Client: The target is an HTH domain-containing protein from Thermoplasmata: MKNYLELSDIFHEKSMEERMVDLASRFKVYRKKAKLTQLELADRSGVSYGSIKRFERTGRISLESLWQLASAVGCDDQLDRIFSAPPLTADDLRG

The starting antibody Fv is: VH: EVQLVESGAEVKKPGSSVKVSCKASGGTSSSSQFSWVRQAPGQGLEWMGRINYFLGLARYAQKFQGRVTITADESTSTAYMELSSLRSEDTAVYYCARFNVKRGGGGLYYWGQGTTVTVSS VL: QSALTQPASVSGSLGQSVTISCTGTSSDIGLYDAVSWYQQHPGKAPNLMIYDTKRASGVSNRFSGSKSGNTASLTISGLQAEDEADYYCSSYDGNNKLVFGGGTKLTVL

In silico complex, binder last:
């Protein structure tokens, strides 16, 4: 293997798996700010305790469960903004 | 200490509906959910569904989808389970159950006394 | 058939230990979530004993839970006559729905 692959990994865009773990880490900050244990979050959100543990460890979660977690900590409006920006139109290019 | 008190026993005809209530009283509740579990004579426990009234979401076991409705009135700490199109196979004891996060984590810690529903001609 | 498989019955003598198993029957259901255990005496509501390998409040330390792979186990040491009951495991599936095992009748000899 080429040594330059290791150097480019330092500057490389994150993998999908790394980005999923980063999302889970950002969510954990929200949970802790809300002063919720994972068990208390399970009760509030309706997402199982095991699913919350797996999400915070690996970033793997169903979309529906992610919405429930976001709603339970009061940030589901952030999910509403994904894909909400309109595509460029001919009008956008005239300005 | 939280107590769950269910409504009284019912005898129903096939094709009708039944609505069982479950009132939570005493202590400070630590749960946003009510679950319903039934047990036919000589059989095991069968989860029917739950209501999460913090988010306003109900979720049902596939077997009961379309026949069961679970609701809650937070102001009275009461949950309801309505099962429609009753058949003889629906003869069972119906339990409500709830979490206690500190004492039982994600397990069903509080249980009602059970409501016997008998479906017969 | 339940997605969680338990033996129909187990037995043990007073003072001995017994273990009850609970195994997931599908990769989509079963033990990838935390497992709980319930004890039920005849004519009574179930009583939570174990959640996610921890004892529920007020439960004797004679009861312990463990999990390895797709199998959870409830171990009851120092068997007493009052331990004779039905035991159920439960877990959440991938859609946050609760599933119970079929139950195990414990006989104390």
């Amino acid at each position: 293997m080429k040594n330059y692959l290791e150097l480019s990994d330092i500057f490389h865009e994150k993998s999908m798996e790394e980005r999923m773990v980063d999302l889970a880490s950002r969510f954990k900050v929200y949970r802790k700010k809300a002063k919720l244990t994972q068990l208390e979050l399970a009760d509030r959100s309706g997402v199982s305790y095991g699913s919350i543990k797996r999400f915070e460890r690996t970033g793997r979660i169903s979309l529906e469960s992610l919405w429930q977690l976001a709603s339970a900590v009061g940030c589901d409006d952030q999910l509403d903004r994904i894909f909400s920006a309109p595509p460029l139109t001919a009008d956008d290019l005239r300005g | 200490e939280v107590q769950l008190v269910e409504s009284g026993a019912e005898v129903k005809k096939p094709g009708s509906s039944v609505k069982v209530s479950c009132k939570a009283s005493g202590g400070t509740s630590s749960s946003s959910q009510f679950s319903w579990v039934r047990q036919a004579p000589g059989q095991g426990l069968e989860w029917m569904g739950r209501i999460n009234y913090f988010l306003g979401l109900a979720r049902y076991a596939q077997k009961f989808q379309g026949r069961v409705t679970i609701t809650a009135d937070e102001s009275t700490s009461t949950a309801y389970m309505e099962l429609s199109s009753l058949r003889s196979e629906d003869t069972a004891v119906y339990y409500c159950a709830r979490f206690n996060v500190k004492r039982g984590g994600g397990g069903l810690y509080y249980w009602g006394q059970g409501t016997t529903v008998t479906v017969s001609s | 058939q339940s997605a969680l498989t338990q033996p129909a019955s187990v037995s043990g003598s007073l003072g001995q230990s017994v273990t009850i198993s609970c195994t997931g029957t599908s990769s989509d259901i079963g033990l990838y979530d935390a497992v709980s255990w319930y004890q039920q005496h005849p004519g009574k509501a179930p009583n939570l004993m174990i959640y996610d390998t921890k004892r529920a409040s007020g439960v004797s330390n004679r009861f312990s839970g463990s999990k390895s792979g797709n199998t959870a186990s409830l171990t009851i040491s120092g068997l007493q006559a009052e331990d004779e009951a039905d035991y159920y495991c439960s877990s959440y599936d991938g859609n946050n729905k609760l599933v119970f095992g079929g139950g195990t009748k414990l006989t104390v000899l």

Consultant: All structures and changes in binding discussed here are computed, not measured.

Client: Numbering sequentially along each chain, with H: and L: for the binder's heavy and light chains and no prefix for the target, what does D to I at position L:33 do?

Consultant: L:D33, in CDR-L1, rests on G50 and hydrogen-bonds to its backbone and to S48. The mutation is disfavored by the calculation. Isoleucine touches G50 and K53 but cannot make those bonds, and L:K67 now lies near the similarly charged K53. An acid probably suits this positive neighborhood better.

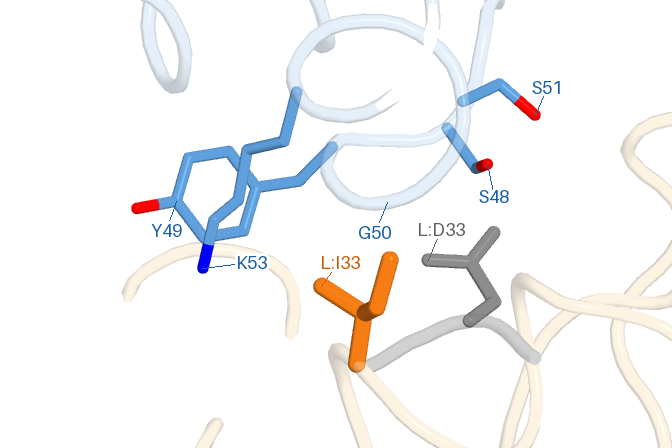
D to I at position L:33, with the old side chain gray, the new one orange, and target residues including S48, G50 and K53 blue. Each close-up shows one of several predicted models, with close polar atoms joined by dashes; the text counts only contacts that most of the models share.

Client: What about N to F at position L:96?

Consultant: L:N96, in CDR-L3, lies against V47 and hydrogen-bonds to S65 and the S48 backbone. The result is a large predicted loss. The variant cannot be placed reliably, but a bulky ring with no polar groups plausibly fits this site poorly.

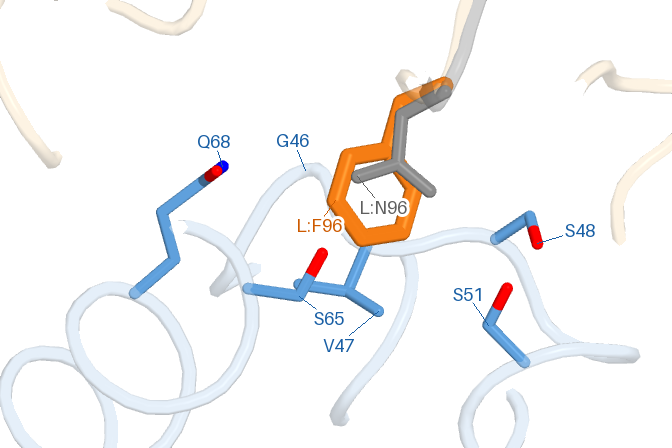
N to F at position L:96, overlaid on the earlier pose near V47, S48 and S65.

Client: And L to F at position H:55?

Consultant: H:L55, in CDR-H2, nestles against S45, Q68 and S71. Phenylalanine is predicted to diminish binding. Its position is uncertain, though with both residues hydrophobic, size or shape is the likely difficulty.

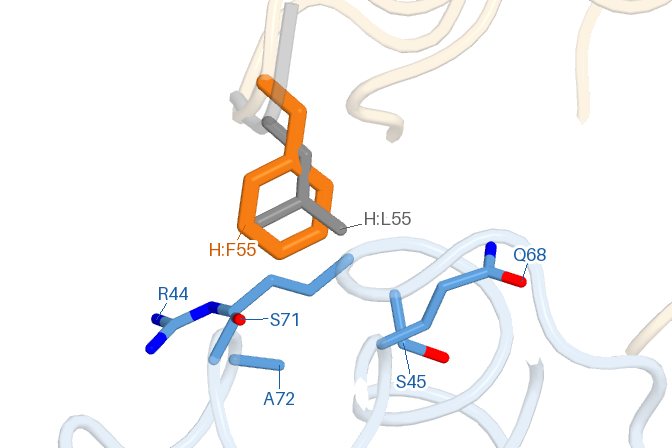
L to F at position H:55, beside S45, Q68 and S71.

Client: How does R to F at position H:50 fare?

Consultant: H:R50, in CDR-H2, donates a hydrogen bond to the backbone of G46, in a target loop. The calculation strongly disfavors the mutation. No dependable structure emerges, but phenylalanine has no side-chain donor to offer that backbone, which may explain the cost.

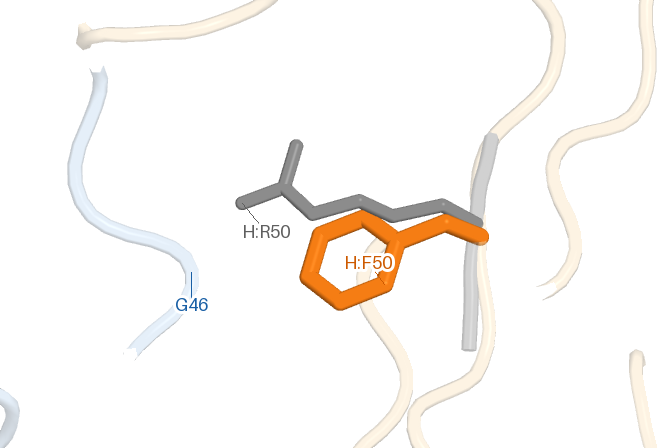
R to F at position H:50, superimposed on the earlier pose beside G46.

Client: What happens with N to D at position L:96?

Consultant: This again replaces the asparagine touching V47, S48 and S65. It is predicted to be neutral, so asparagine stays. Aspartate keeps those contacts and adds hydrogen bonds to S48 and S51, while H:F54 reaches A72 and L:D33 loses its bond to S48. These changes may cancel out. Compared with phenylalanine, a small polar residue seems much better suited here.

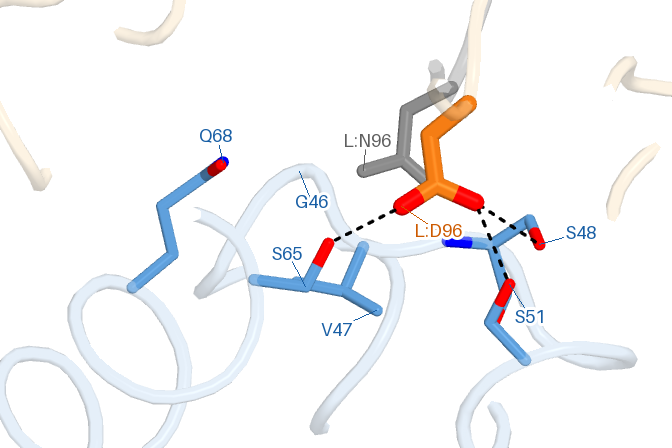
N to D at position L:96, with V47, S48, S51 and S65.

Client: Suppose F to E at position H:54 comes together with G to W at position H:106?

Consultant: H:F54, in CDR-H2, leans on R44, while H:G106, in CDR-H3, only grazes L39. The pair is predicted to be highly deleterious, and the new contacts are uncertain. Losing the ring, crowding in a tryptophan, or both could be responsible.

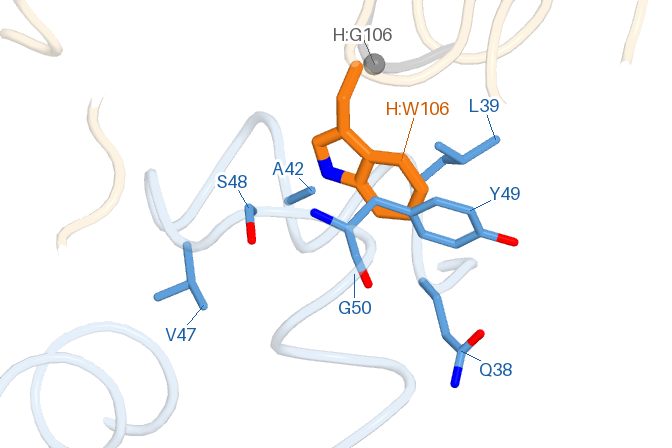
G to W at position H:106, overlaid on the earlier pose near L39, A42 and Y49.

Client: What of S to D at position H:32?

Consultant: H:S32, in CDR-H1, hydrogen-bonds to D43 through both backbone and side chain. Aspartate is predicted to diminish binding sharply. There is no trustworthy geometry to inspect, but repulsion between neighboring acids is a reasonable inference.

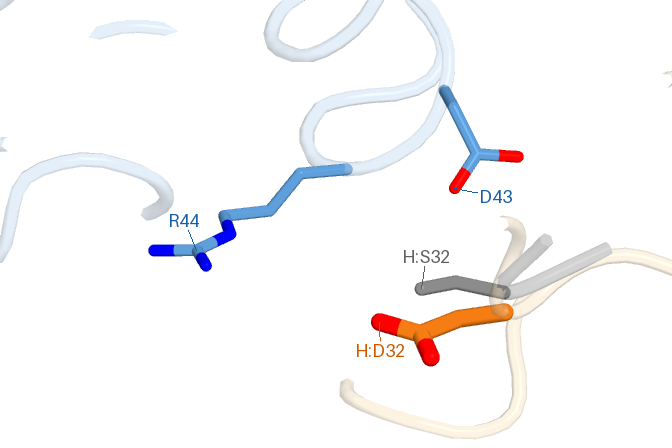
S to D at position H:32, placed on the earlier pose with D43 and R44.

Client: How about N to T at position H:52?

Consultant: H:N52, in CDR-H2, hydrogen-bonds to the backbones of D43 and R44. This round gives a predicted gain, and the variant becomes the running best. Threonine only brushes the stretch from D43 to G46, while nearby H:F54 gains contact with A72. Perhaps the shorter side chain lets the loop settle better, although the contacts do not clearly explain why giving up those bonds pays.

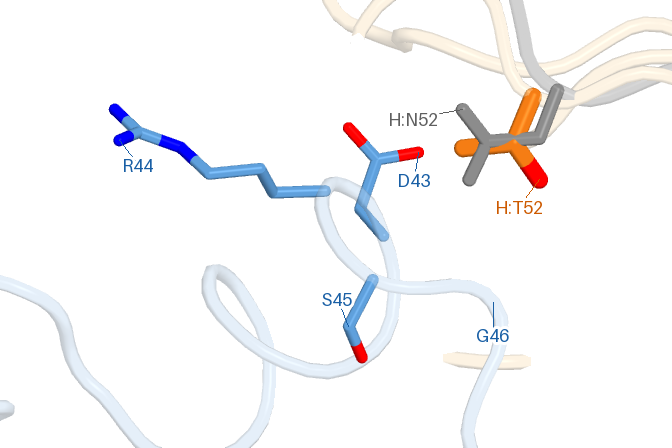
N to T at position H:52, alongside D43, R44, S45 and G46.

Client: What follows from Y to L at position L:92?

Consultant: L:Y92, in CDR-L3, sits against S48. Leucine is heavily disfavored relative to the running best. Its placement is unresolved, but it may lack the reach and flat face with which tyrosine covers this loop.

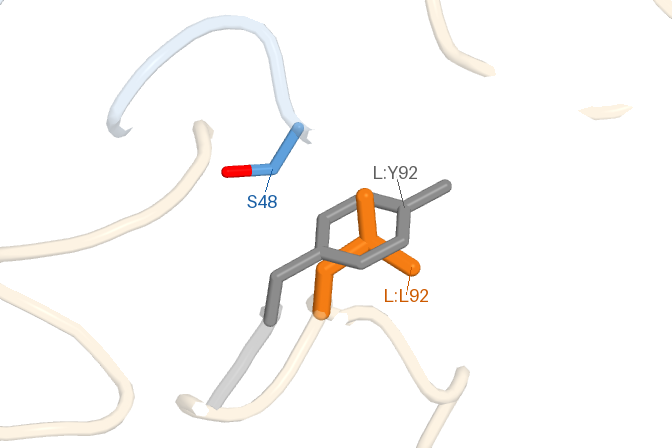
Y to L at position L:92, next to S48.

Client: And F to P at position H:99?

Consultant: H:F99, in CDR-H3, presses against D43. Proline is predicted to boost binding and joins H:T52 in the running best. It makes little contact with D43, but H:Q33 now fits against that residue. Removing the hydrophobic ring may give the acid's polar partners more room.

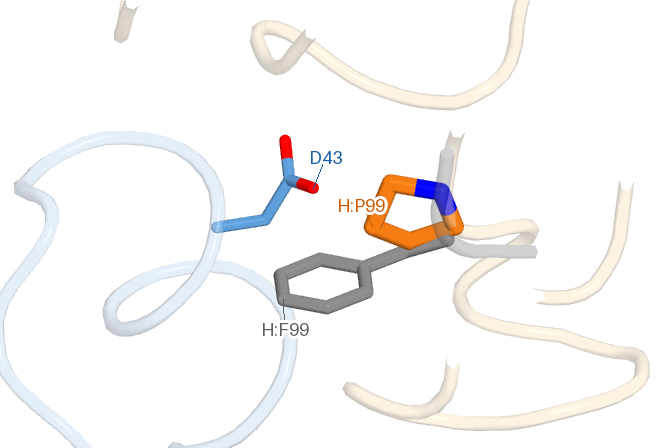
F to P at position H:99, next to D43.

Client: What does D to H at position L:33 give?

Consultant: The aspartate still bonds to S48 and the G50 backbone. Replacing it brings a predicted loss. Histidine finds no lasting contact with the target. As with isoleucine, a bulkier residue lacking the negative charge appears to be a poor substitute.

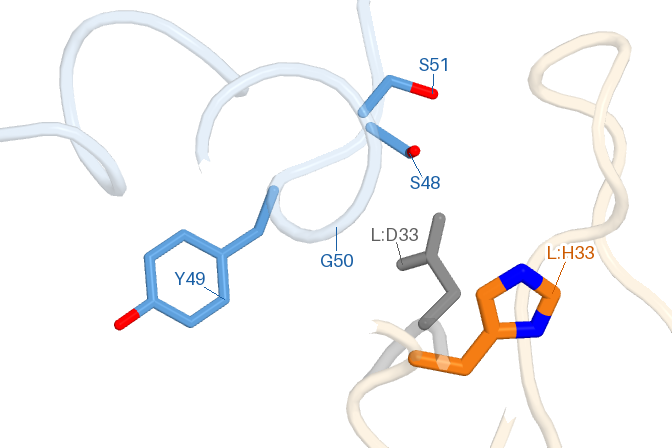
D to H at position L:33, with S48, Y49, G50 and S51.

Client: And V to H at position H:101?

Consultant: H:V101, in CDR-H3, spans L39, E40 and D43 on a target helix. The mutation is predicted to be deleterious. Histidine retains only the E40 contact, suggesting that a branched aliphatic group fits this surface better than a polar ring.

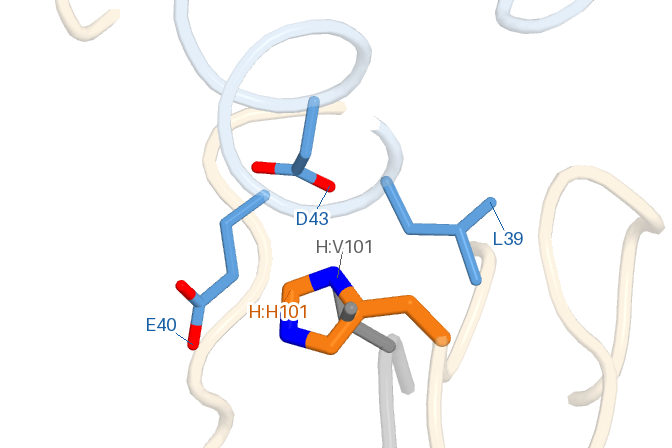
V to H at position H:101, facing L39, E40 and D43.

Client: How does a round combining Q to L at position H:33 and N to G at position L:96 turn out?

Consultant: H:Q33, in CDR-H1, touches D43 and bonds to its backbone, while L:N96 engages V47, S48 and S65. Together the mutations give a large predicted loss. Leucine still touches D43 without the bond, and glycine merely skims G46. Elsewhere, H:R50 settles against G46 and H:T52 bonds to the R44 backbone, but H:L55 loses Q68 and H:V101 loses E40. The missing polar side chains probably matter, though their shares cannot be separated.

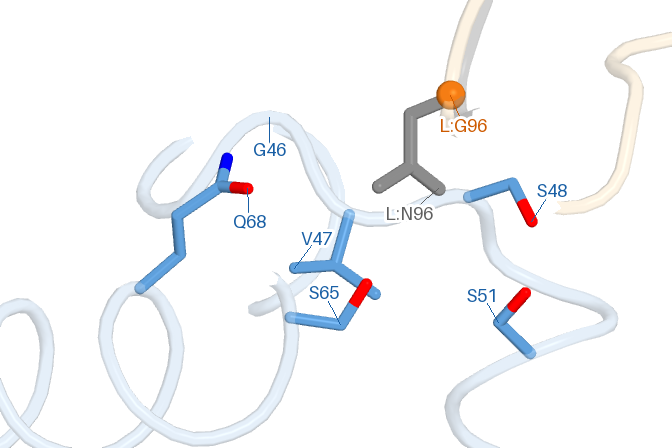
N to G at position L:96, near G46, V47, S48 and S65.

Client: What about S to E at position H:31 with T to N at position H:52?

Consultant: H:S31, in CDR-H1, hydrogen-bonds to D43, and H:T52 lightly touches D43 through G46. The calculation disfavors the combination. Asparagine restores its backbone bonds and L:D52 gains a salt bridge to K53, but glutamate meets D43 without a hydrogen bond, and H:Q33 no longer fits closely against D43. Charge repulsion may contribute, yet asparagine alone already ranks below threonine, so glutamate cannot be singled out.

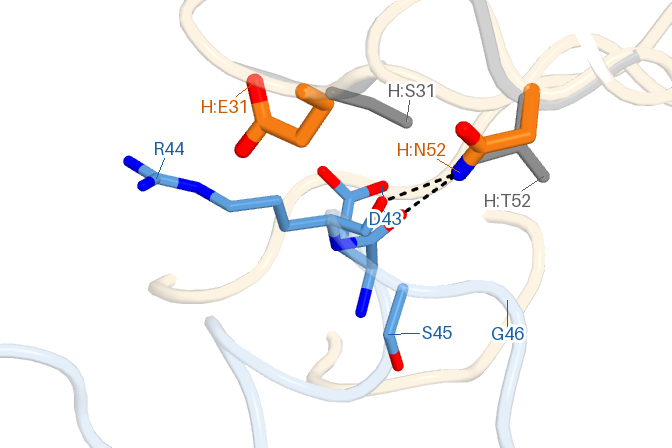
S to E at position H:31 and T to N at position H:52, with D43 through G46.

Client: And V to I at position H:101 with L to D at position L:31?

Consultant: H:V101 contacts L39, E40 and D43, whereas L:L31, in CDR-L1, has no consistent target partner. The pair is predicted to be beneficial, and both enter the running best. Isoleucine touches E40 and D43, and L:D31 also lacks a steady partner. L:Y32 gains contact with G50 and K53, bonding to K53 through its own backbone, while L:D33 loses its bonds to S48 and G50. Those bonds thus seem dispensable. A better fit on the helix or extra negative charge toward K53 could help, but neither mutation is isolated.

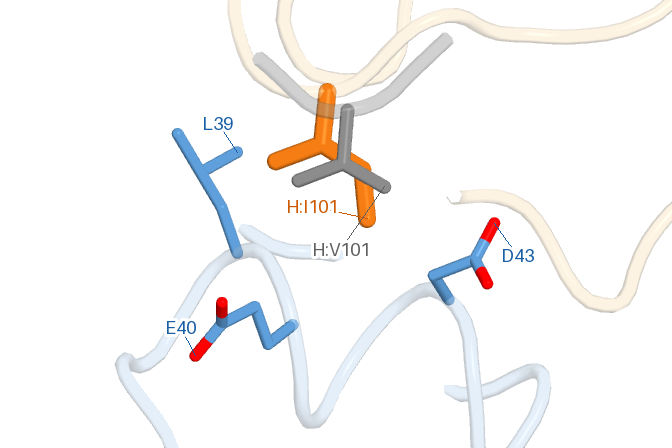
V to I at position H:101, beside L39, E40 and D43.

Client: What comes of D to M at position L:52?

Consultant: L:D52, in CDR-L2, forms a salt bridge with K53. Methionine is predicted to diminish binding greatly. It reaches L39 and Y49, but the salt bridge disappears, and L:Y32 loses its bond to K53 and its contact with R57. The new nonpolar contacts apparently cannot replace the charge pair.

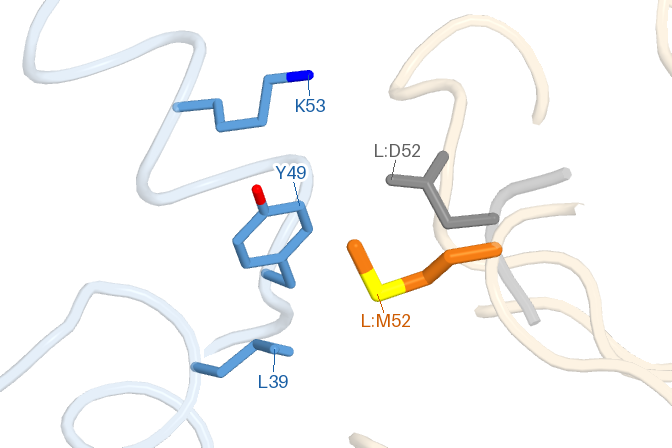
D to M at position L:52, with L39, Y49 and K53.

Client: Which design is best overall?

Consultant: It carries H:T52, H:P99, H:I101 and L:D31, with a large predicted gain over the start and a confidently modelled interface. Its sequence is: VH: EVQLVESGAEVKKPGSSVKVSCKASGGTSSSSQFSWVRQAPGQGLEWMGRITYFLGLARYAQKFQGRVTITADESTSTAYMELSSLRSEDTAVYYCARPNIKRGGGGLYYWGQGTTVTVSS VL: QSALTQPASVSGSLGQSVTISCTGTSSDIGDYDAVSWYQQHPGKAPNLMIYDTKRASGVSNRFSGSKSGNTASLTISGLQAEDEADYYCSSYDGNNKLVFGGGTKLTVL

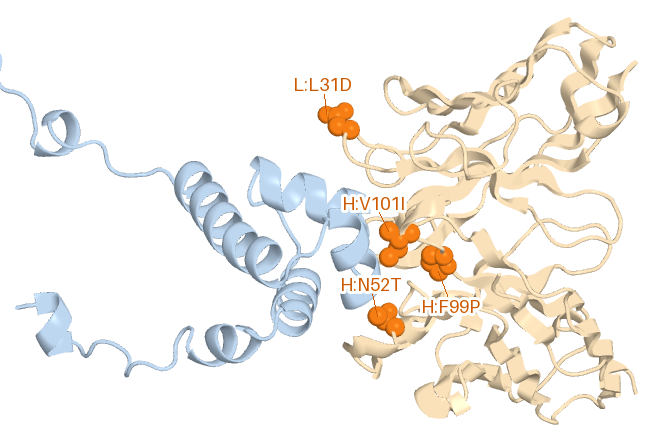
The whole final complex, with the target pale blue, the binder pale orange, and side chains that differ from the start as orange spheres.

Client: So what does this target want from a binder?

Consultant: Around D43, the predictions favor uncharged hydrogen-bonding partners at H:S31, H:S32 and H:Q33, with compact residues at H:T52 and H:P99. A branched aliphatic side chain at H:101 suits the same helix. H:F54 covers R44 and A72, H:L55 and H:L57 meet Q68, and H:R59 pairs with E64, although H:L57 and H:R59 are never varied.

Along the loop from G46 to S48, they favor a donor at H:R50, an aromatic ring at L:Y92, and a small polar residue, asparagine or aspartate, at L:96. For the basic helix bearing K53, R54 and R57, the preferred arrangement has L:Y32 lying along it and acids at L:D52 and L:D33.

The calculations argue against an acid at H:32, phenylalanine at H:50, H:55 or L:96, histidine at H:101, and trading the K53 salt bridge for nonpolar contact. Extra hydrogen bonds alone do not ensure a predicted gain, as H:52 and L:96 show, so size and charge need to suit each site too.